Target, a carrier domain-containing protein from a Bacteroidota bacterium (possibly a single domain of it): MDKREIREFVVGLLKEKLLLFDISGDELNDKFDLVKSGLLDSMAFIDLIAETEEKYEIEIDFEKLADSPGFSTMGGLISFIINA

Starting antibody Fv, heavy and light variable domains: VH: EVQLVESGGGLVQPGGSLRLSCAASGFDIDDYYMHWVRQAPGKGLEWVASIAGSDDNTYYADSVKGRFTISADTSKNTAYLQMNSLRAEDTAVYYCARRTYDDDTGTISAYWGQGTLVTVSS VL: DIQMTQSPSSLSASVGDRVTITCRASQSIYNVLAWYQQKPGKAPKLLIYSASRLQSGVPSRFSGSRSGTDFTLTISSLQPEDFATYYCQQSLFGQWTFGQGTKVEIK

Predicted complex (target, then binder):
Amino acid sequence: MDKREIREFVVGLLKEKLLLFDISGDELNDKFDLVKSGLLDSMAFIDLIAETEEKYEIEIDFEKLADSPGFSTMGGLISFIINA
Amino acid sequence: EVQLVESGGGLVQPGGSLRLSCAASGFDIDDYYMHWVRQAPGKGLEWVASIAGSDDNTYYADSVKGRFTISADTSKNTAYLQMNSLRAEDTAVYYCARRTYDDDTGTISAYWGQGTLVTVSS
Amino acid sequence: DIQMTQSPSSLSASVGDRVTITCRASQSIYNVLAWYQQKPGKAPKLLIYSASRLQSGVPSRFSGSRSGTDFTLTISSLQPEDFATYYCQQSLFGQWTFGQGTKVEIK
């Protein structure tokens, strides 16, 4: 899986929320935390994960995800998807 | 052998401060999430705070945000819980714990210390 | 925040009984649910992780199951050493949540 392609897909899922929160591309770097920032609550983050599971036909190990430092950052999420 | 040993508990007045320590052996604390969990006398378990590596990866229960700070000193292989503005409801046994996902086997390992008692009373 | 509602709060049972304890999450946590056993004066001991996977060294009379947001711990034939308090725990979102606990007492 291509890191750039995964990022573009995730950003596409977030498009409406990014506009609503007035978040620019410069702010949405690998260190941006989707949950701590308030962009996504817990349920919305789970829904994002479910969308990526369907898109890439993968089964995400949520125990591993929960144990990964920075799992809710853009960079952490993308890396986790690539290695799944 | 993995071991976790808590220390620093004691009697303190409301509004006071204490620092708890969790000395780890058998592993490098920098590589894992470390957690504090407390249990008031006769009550259930309540998660307090977590840290993974550096101060950037810290998490707090709402009941302690702004009053408690979790930290780690990798040179001493020790996690800390700095507790300020203590209240009677903070009275509990405080446990430190490590819960780790093993990527190779897909299994969980969990280690707990024996706990240290904090009593907040006039 | 995720709430974990555990029931019953206590139960009395005899050696050899089948014991069932339930825990319900207020929202989906997938299978990221653990069960712990705690005896007086001791730290909790992990029994079950990932809703249904038995921790190494835990007797096979313990089992866990999931149906949606409902989780069950079962002890198929209660033994004297199983009298303890049991807790469910979710760990999905960096904020752990424990159930209220179930005290299992000898009848």

Numbering ran sequentially along each chain, not by an antibody scheme. Residues marked heavy or light belong to the antibody, and all others to the target. All structures were computed, and each effect came from comparing modelled interfaces, with nothing measured.

The site had a hydrophobic side and a charged side. The light chain met the helical residues Ser42, Phe45, Ile46 and Phe62. Heavy CDR-H3 met Asp61, Glu63, Lys64 and Asp67, with light Ser50 also hydrogen bonding to Glu63. The other two heavy loops reached Lys36, Asp67 and Pro69. The starting design served as the first lead.

## Mutant 1: heavy Arg99 to Ser

Heavy Arg99, in CDR-H3, formed a salt bridge with Glu63. The binder with Ser here was predicted to be a far weaker hit than the current lead. It could not be placed reliably on the target. Serine is short and neutral, so the swap probably removed a useful positive charge from beside an acidic stretch. The lead was unchanged.

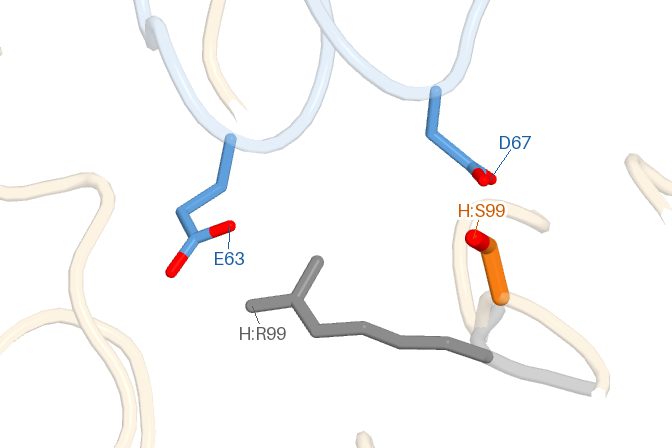
Heavy Arg99 to Ser, laid onto the earlier design's pose near Glu63 and Asp67, with the old side chain gray, the new one orange and target residues blue. Throughout, dashed lines are the polar contacts of just the one model drawn; the description keeps to bonds found in a majority of the models.

## Mutant 2: heavy Tyr101 to Glu, heavy Ile108 to Leu

Both positions were in CDR-H3. Heavy Tyr101 lay across Asp61, Glu63, Lys64 and Asp67, hydrogen bonding to Asp61 and making a backbone hydrogen bond with Asp67. Heavy Ile108 rested against Glu63.

With the two swaps, predicted binding went down sharply, and no trustworthy complex emerged. Trading a broad ring for a carboxylate among three acidic residues was a plausible cause, although the leucine's share could not be separated. Both swaps were dropped.

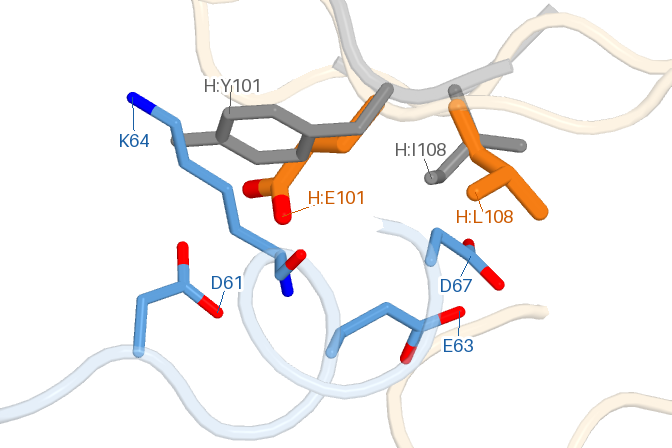
Heavy Tyr101 to Glu and heavy Ile108 to Leu, with Asp61, Glu63, Lys64 and Asp67.

## Mutant 3: light Leu92 to Ile

Light Leu92, in CDR-L3, sat against Ile46 and Phe62. Checked in silico, the swap to Ile looked like a wash. The isoleucine only grazed Ile46, Phe62 and Ala66. It branches closer to the backbone but is just as large and hydrophobic, which may explain why looser contact was tolerated. The lead kept light Leu92.

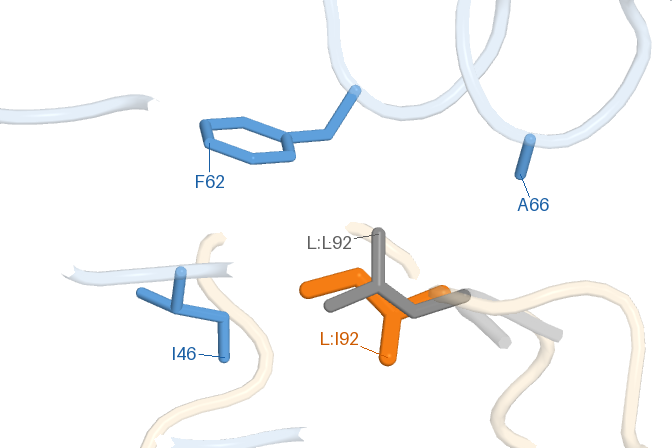
Light Leu92 to Ile, with Ile46, Phe62 and Ala66.

## Mutant 4: light Ser28 to Gly

Light Ser28, in CDR-L1, just brushed Ile46. Against the current lead, the Gly mutant likely tied on predicted binding. Glycine kept the same faint contact, suggesting that the serine side chain had contributed little. The swap was not carried forward.

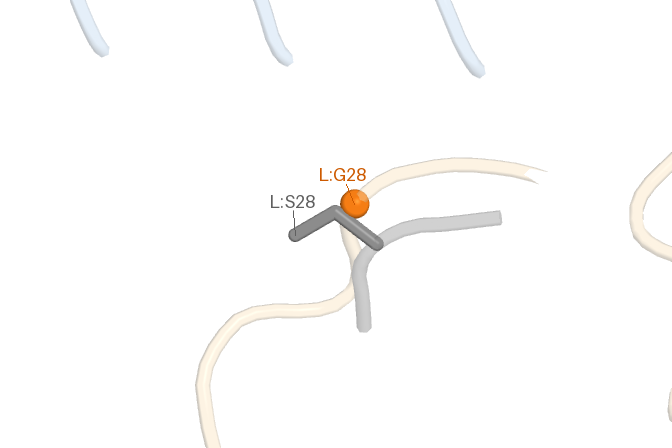
Light Ser28 to Gly, with no target residue close enough to be drawn.

## Mutant 5: light Tyr30 to Leu

Light Tyr30, in CDR-L1, leaned on Ile46 and Phe62. The binder with Leu came out as a weaker predicted hit than the current lead. Leucine reached the same two residues, and light Ser28 gained contact with Met43, so the contacts alone did not explain the decline. A flat ring may have fitted this surface better than a branched aliphatic group. The lead stood.

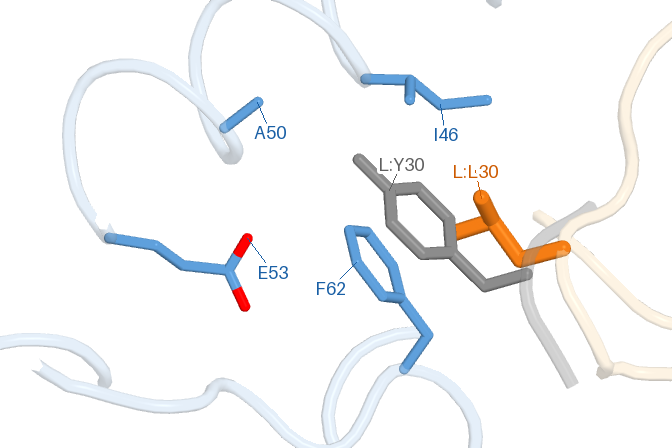
Light Tyr30 to Leu, with Ile46, Ala50, Glu53 and Phe62.

## Mutant 6: heavy Arg99 to Lys, heavy Ile108 to Val

These two CDR-H3 residues converged on Glu63, heavy Arg99 through its salt bridge and heavy Ile108 through side-chain packing. What happened to modelled binding with Lys and Val was that it went up.

Heavy Lys99 kept the salt bridge and heavy Val108 kept the packing, while light Ser50 stopped pressing against Glu63. Two slightly smaller side chains of the same chemical character may have eased crowding around the glutamate, but neither could be credited alone. This mutant became the current lead.

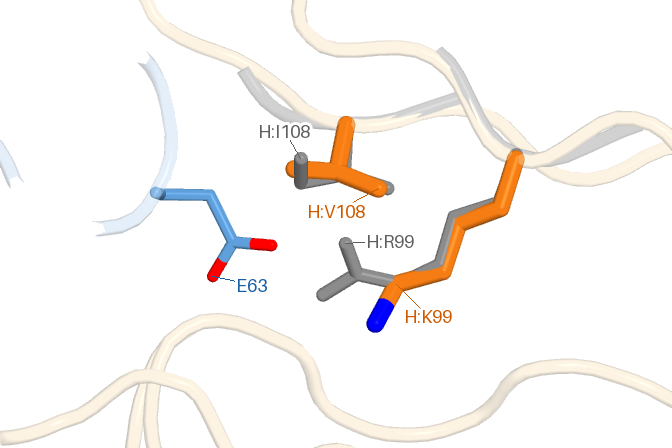
Heavy Arg99 to Lys and heavy Ile108 to Val, with Glu63.

## Mutant 7: light Gln27 to Ser, light Val32 to Leu

In CDR-L1, light Gln27 skimmed Ser42, Met43 and Ile46, and light Val32 sat against Phe62 and Glu63. Checked in silico, the pair looked like a binder downgrade.

Light Ser27 hydrogen bonded to Ser42, and light Leu32 kept the valine's partners. Elsewhere, heavy Thr100 gained a hydrogen bond to Asp67, light Ser28 gained a backbone one to Ser42, and light Phe93 reached Val35. However, the heavy Lys99 salt bridge disappeared, light Leu92 left Phe62, and light Phe93 left Ile46. The longer leucine may have nudged the interface into a poorer fit, though the serine could also have contributed. Neither was kept.

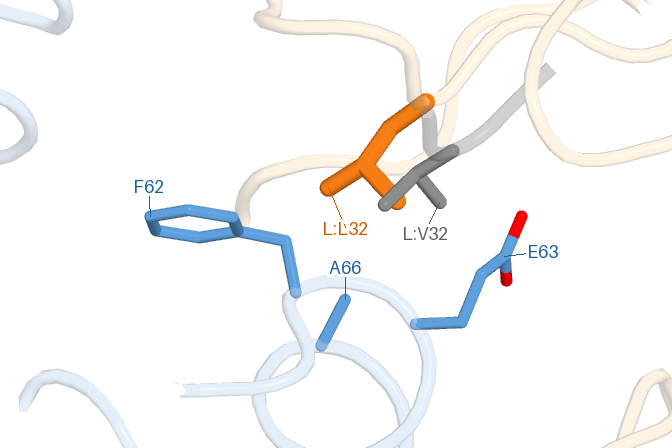
Light Val32 to Leu, with Phe62, Glu63 and Ala66.

## Mutant 8: light Gln27 to Val

Light Gln27, with its glancing contacts to Ser42, Met43 and Ile46, was now swapped alone. Against the current lead, the Val mutant was predicted to roughly tie on binding. Valine settled against Met43, a reasonable hydrophobic pairing, but one perhaps too peripheral to matter. Light Gln27 stayed.

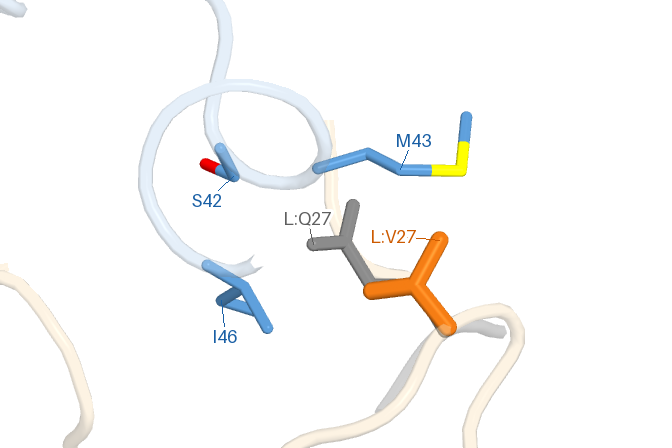
Light Gln27 to Val, with Ser42, Met43 and Ile46.

## Mutant 9: heavy Val108 to Tyr, light Val32 to His

Both valines touched Glu63, and light Val32 also touched Phe62. The binder with Tyr and His was a much weaker predicted hit than the current lead. Its position on the target was too uncertain to read contacts from. Two rings in place of two small side chains could have overfilled the space around Glu63, though either might have been enough. Both valines were retained.

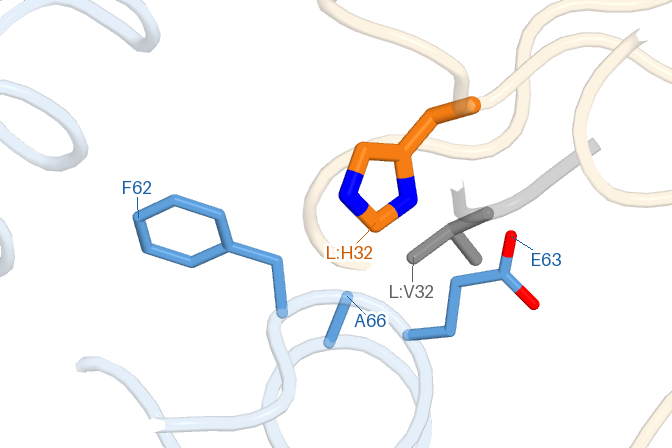
Light Val32 to His, with Phe62, Glu63 and Ala66.

## Mutant 10: heavy Tyr101 to Lys

Heavy Tyr101 still spanned Asp61, Glu63, Lys64 and Asp67, with hydrogen bonds to both aspartates. With Lys in its place, computed binding went down steeply.

The lysine formed a salt bridge with Asp61, touched Asp61 and Glu63, and kept the backbone hydrogen bond with Asp67. It no longer lay against Lys64 or Asp67, and light Ser50 lost its backbone hydrogen bond with Glu63. A complementary charge apparently could not replace the broad coverage of the ring, even on an acidic patch. The lead kept its tyrosine.

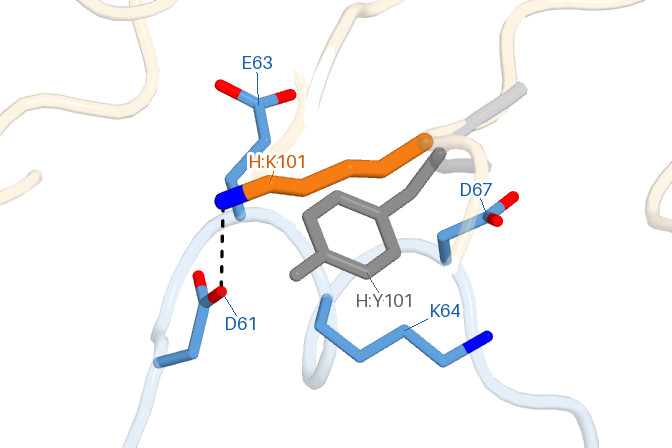
Heavy Tyr101 to Lys, with Asp61, Glu63, Lys64 and Asp67.

## Mutant 11: light Tyr30 to Arg, light Val32 to Asp

Both residues bordered Phe62, with light Tyr30 also on Ile46 and light Val32 also on Glu63. Checked in silico, the pair looked like a major binder downgrade, and no dependable binding arrangement was found. Charged groups are costly to bury against hydrophobic residues, and the aspartate may also have been repelled by Glu63. The two effects could not be separated, and both swaps were discarded.

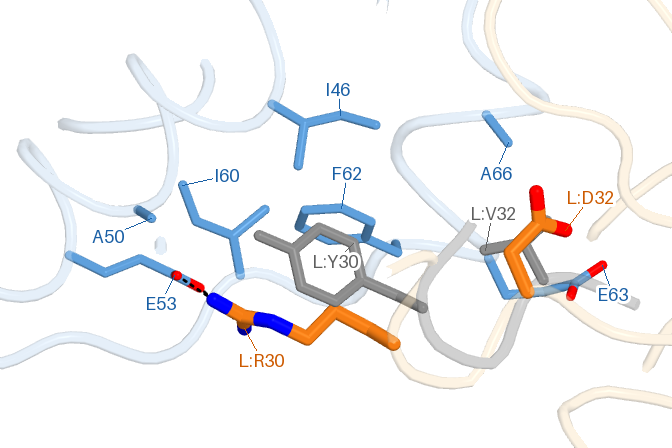
Light Tyr30 to Arg and light Val32 to Asp, with nearby target residues including Ile46, Phe62 and Glu63.

## Mutant 12: light Tyr30 to His

Light Tyr30 still rested on Ile46 and Phe62. Against the current lead, the His mutant likely won on predicted binding.

Histidine kept both contacts. Light Ser28 gained a backbone hydrogen bond with Ser42, light Phe93 exchanged Ile46 for Val35, and light Leu92 lost Phe62. Similar shifts had appeared in mutant 7, so they did not explain the gain by themselves. Histidine may have offered the flat face that leucine lacked, in less space than tyrosine needed. This mutant became the current lead.

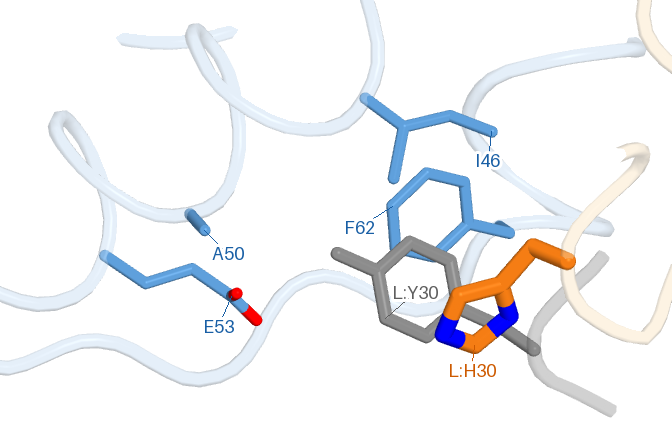
Light Tyr30 to His, with Ile46, Ala50, Glu53 and Phe62.

## Mutant 13: light Phe93 to Trp

Light Phe93, in CDR-L3, now lay against Val35, Ser42 and Phe45. The binder with Trp was modelled as a stronger hit than the current lead.

The larger ring kept all three partners and added Phe71, while neighboring light Leu92 gained Phe62, Ala66 and Phe71. Heavy Ala52 left Pro69, heavy Lys99 lost its salt bridge with Glu63, and light Ser28 lost its bond to Ser42. Fuller coverage of the hydrophobic patch seemed to outweigh those losses. Light Trp93 was carried forward in the new lead.

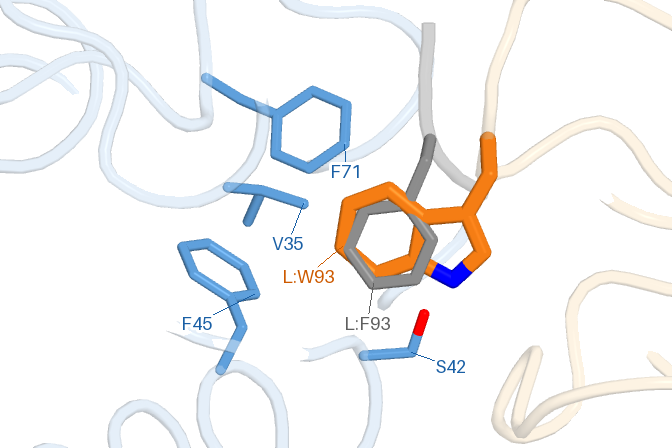
Light Phe93 to Trp, with Val35, Ser42, Phe45 and Phe71.

## Mutant 14: heavy Asp103 to Trp

Heavy Asp103, in CDR-H3, touched Lys64 and formed a salt bridge with it. What happened to predicted binding with Trp was that it went down.

Tryptophan still touched Lys64 but could not form the salt bridge. The mutant regained the heavy Lys99 bridge to Glu63, the heavy Tyr101 hydrogen bond to Asp61 and the light Val32 contact with Glu63, yet these did not compensate. Lys64 appeared to prefer an opposite charge to a large ring. Heavy Asp103 stayed.

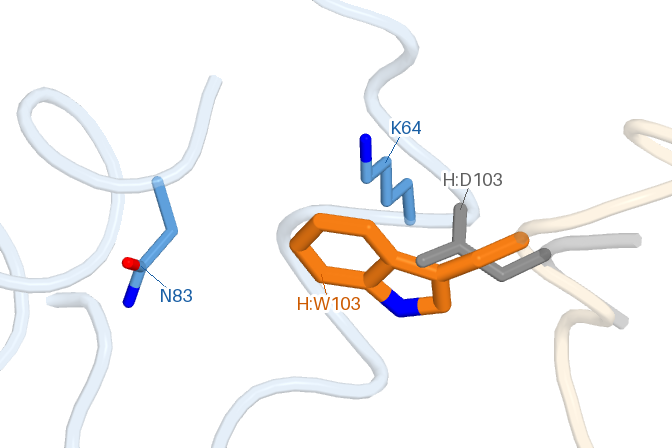
Heavy Asp103 to Trp, with Lys64 and Asn83.

## Mutant 15: heavy Tyr33 to Asp

Heavy Tyr33, in CDR-H1, lay against Pro69. Checked in silico, the swap to Asp looked like a step down for the binder. The Pro69 contact vanished, and the new carboxylate sat close to Asp67. Losing a ring against proline and bringing like charges together probably both hurt. The swap was dropped.

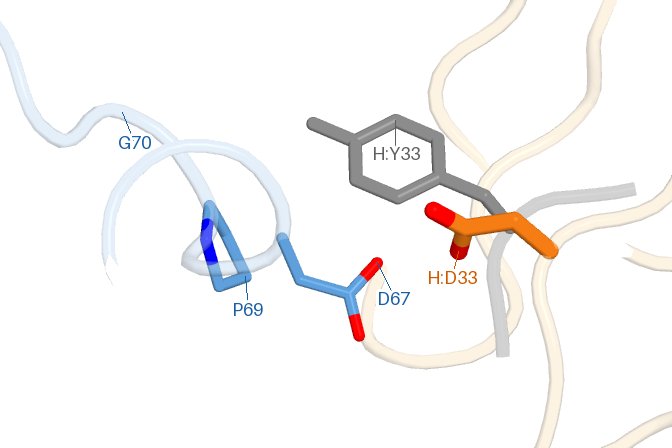
Heavy Tyr33 to Asp, with Asp67, Pro69 and Gly70.

## Mutant 16: light His30 to Trp

Light His30 sat on Ile46 and Phe62. Against the current lead, the Trp mutant likely lost on predicted binding. Tryptophan touched the same pair, the heavy Lys99 salt bridge returned, and light Val32 regained Glu63, so the contacts offered no clear cause. Taken with the Tyr and Leu results, this suggested that the position suited a small ring. Light His30 was retained.

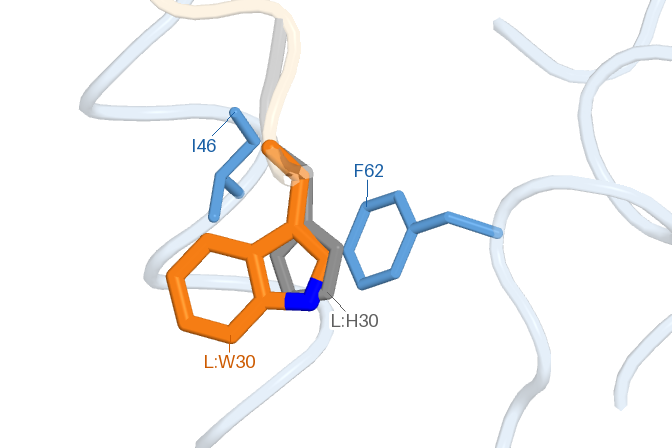
Light His30 to Trp, with Ile46 and Phe62.

## Mutant 17: heavy Tyr101 to Asp, light Trp93 to Tyr

Heavy Tyr101 covered Asp61, Glu63, Lys64 and Asp67, with a backbone hydrogen bond to Asp67. Light Trp93 covered Val35, Ser42, Phe45 and Phe71. The binder with both swaps was predicted to be a far weaker hit than the current lead.

No reliable complex was obtained. Aspartate probably faced repulsion from the acidic patch, while tyrosine offered the hydrophobic patch a smaller, more polar ring. Neither effect was isolated, and neither swap was kept.

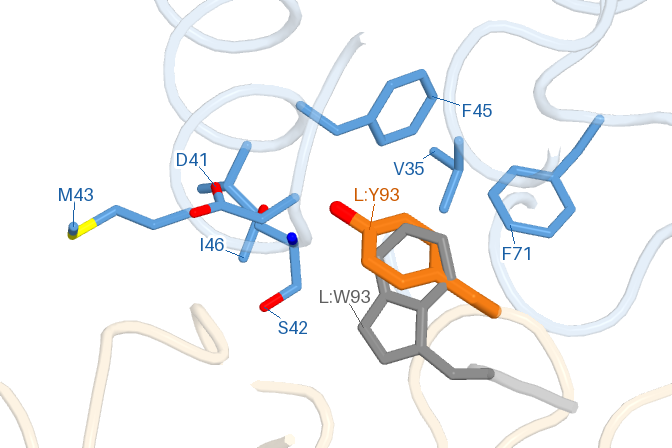
Light Trp93 to Tyr, with nearby target residues including Val35, Ser42, Phe45 and Phe71.

## The final design and what the target favored

The best design overall was mutant 13, which carried heavy Arg99 to Lys, heavy Ile108 to Val, light Tyr30 to His and light Phe93 to Trp. Its predicted binding was far better than that of the start, and its interface was modelled with confidence.

Final sequence: VH: EVQLVESGGGLVQPGGSLRLSCAASGFDIDDYYMHWVRQAPGKGLEWVASIAGSDDNTYYADSVKGRFTISADTSKNTAYLQMNSLRAEDTAVYYCARKTYDDDTGTVSAYWGQGTLVTVSS VL: DIQMTQSPSSLSASVGDRVTITCRASQSIHNVLAWYQQKPGKAPKLLIYSASRLQSGVPSRFSGSRSGTDFTLTISSLQPEDFATYYCQQSLWGQWTFGQGTKVEIK

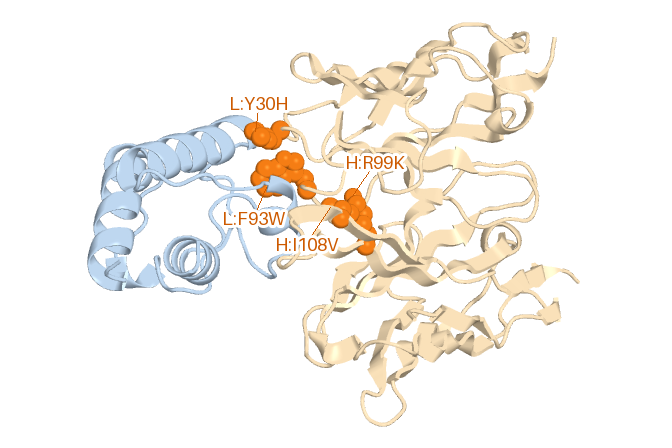
The whole final complex, with the target pale blue, the binder pale orange and side chains that differ from the start shown as orange spheres.

On the hydrophobic side, the predictions favored rings sized to their positions: a large Trp at light 93 over Val35, Phe45 and Phe71, and a compact His at light 30 over Ile46 and Phe62. Light 92 accepted Leu or Ile. Light 27 and 28, at the edge, tolerated the single swaps tried.

On the charged side, they favored Tyr at heavy 101 across the stretch from Asp61 to Asp67, Asp at heavy 103 opposite Lys64, and Tyr at heavy 33 against Pro69. Around Glu63, where light Ser50 supplied hydrogen bonds, they favored Val at heavy 108 and light 32, although those positions were only changed in pairs. Heavy 99 did best with a long, positive side chain, even though its salt bridge was absent from the final model.

The predictions argued against losing the heavy Tyr101 ring, even for a salt bridge, and against placing acids near Asp61, Glu63 or Asp67. They also disfavored mutants that put charges beside Phe62, added bulk around Glu63 or enlarged the ring at light 30.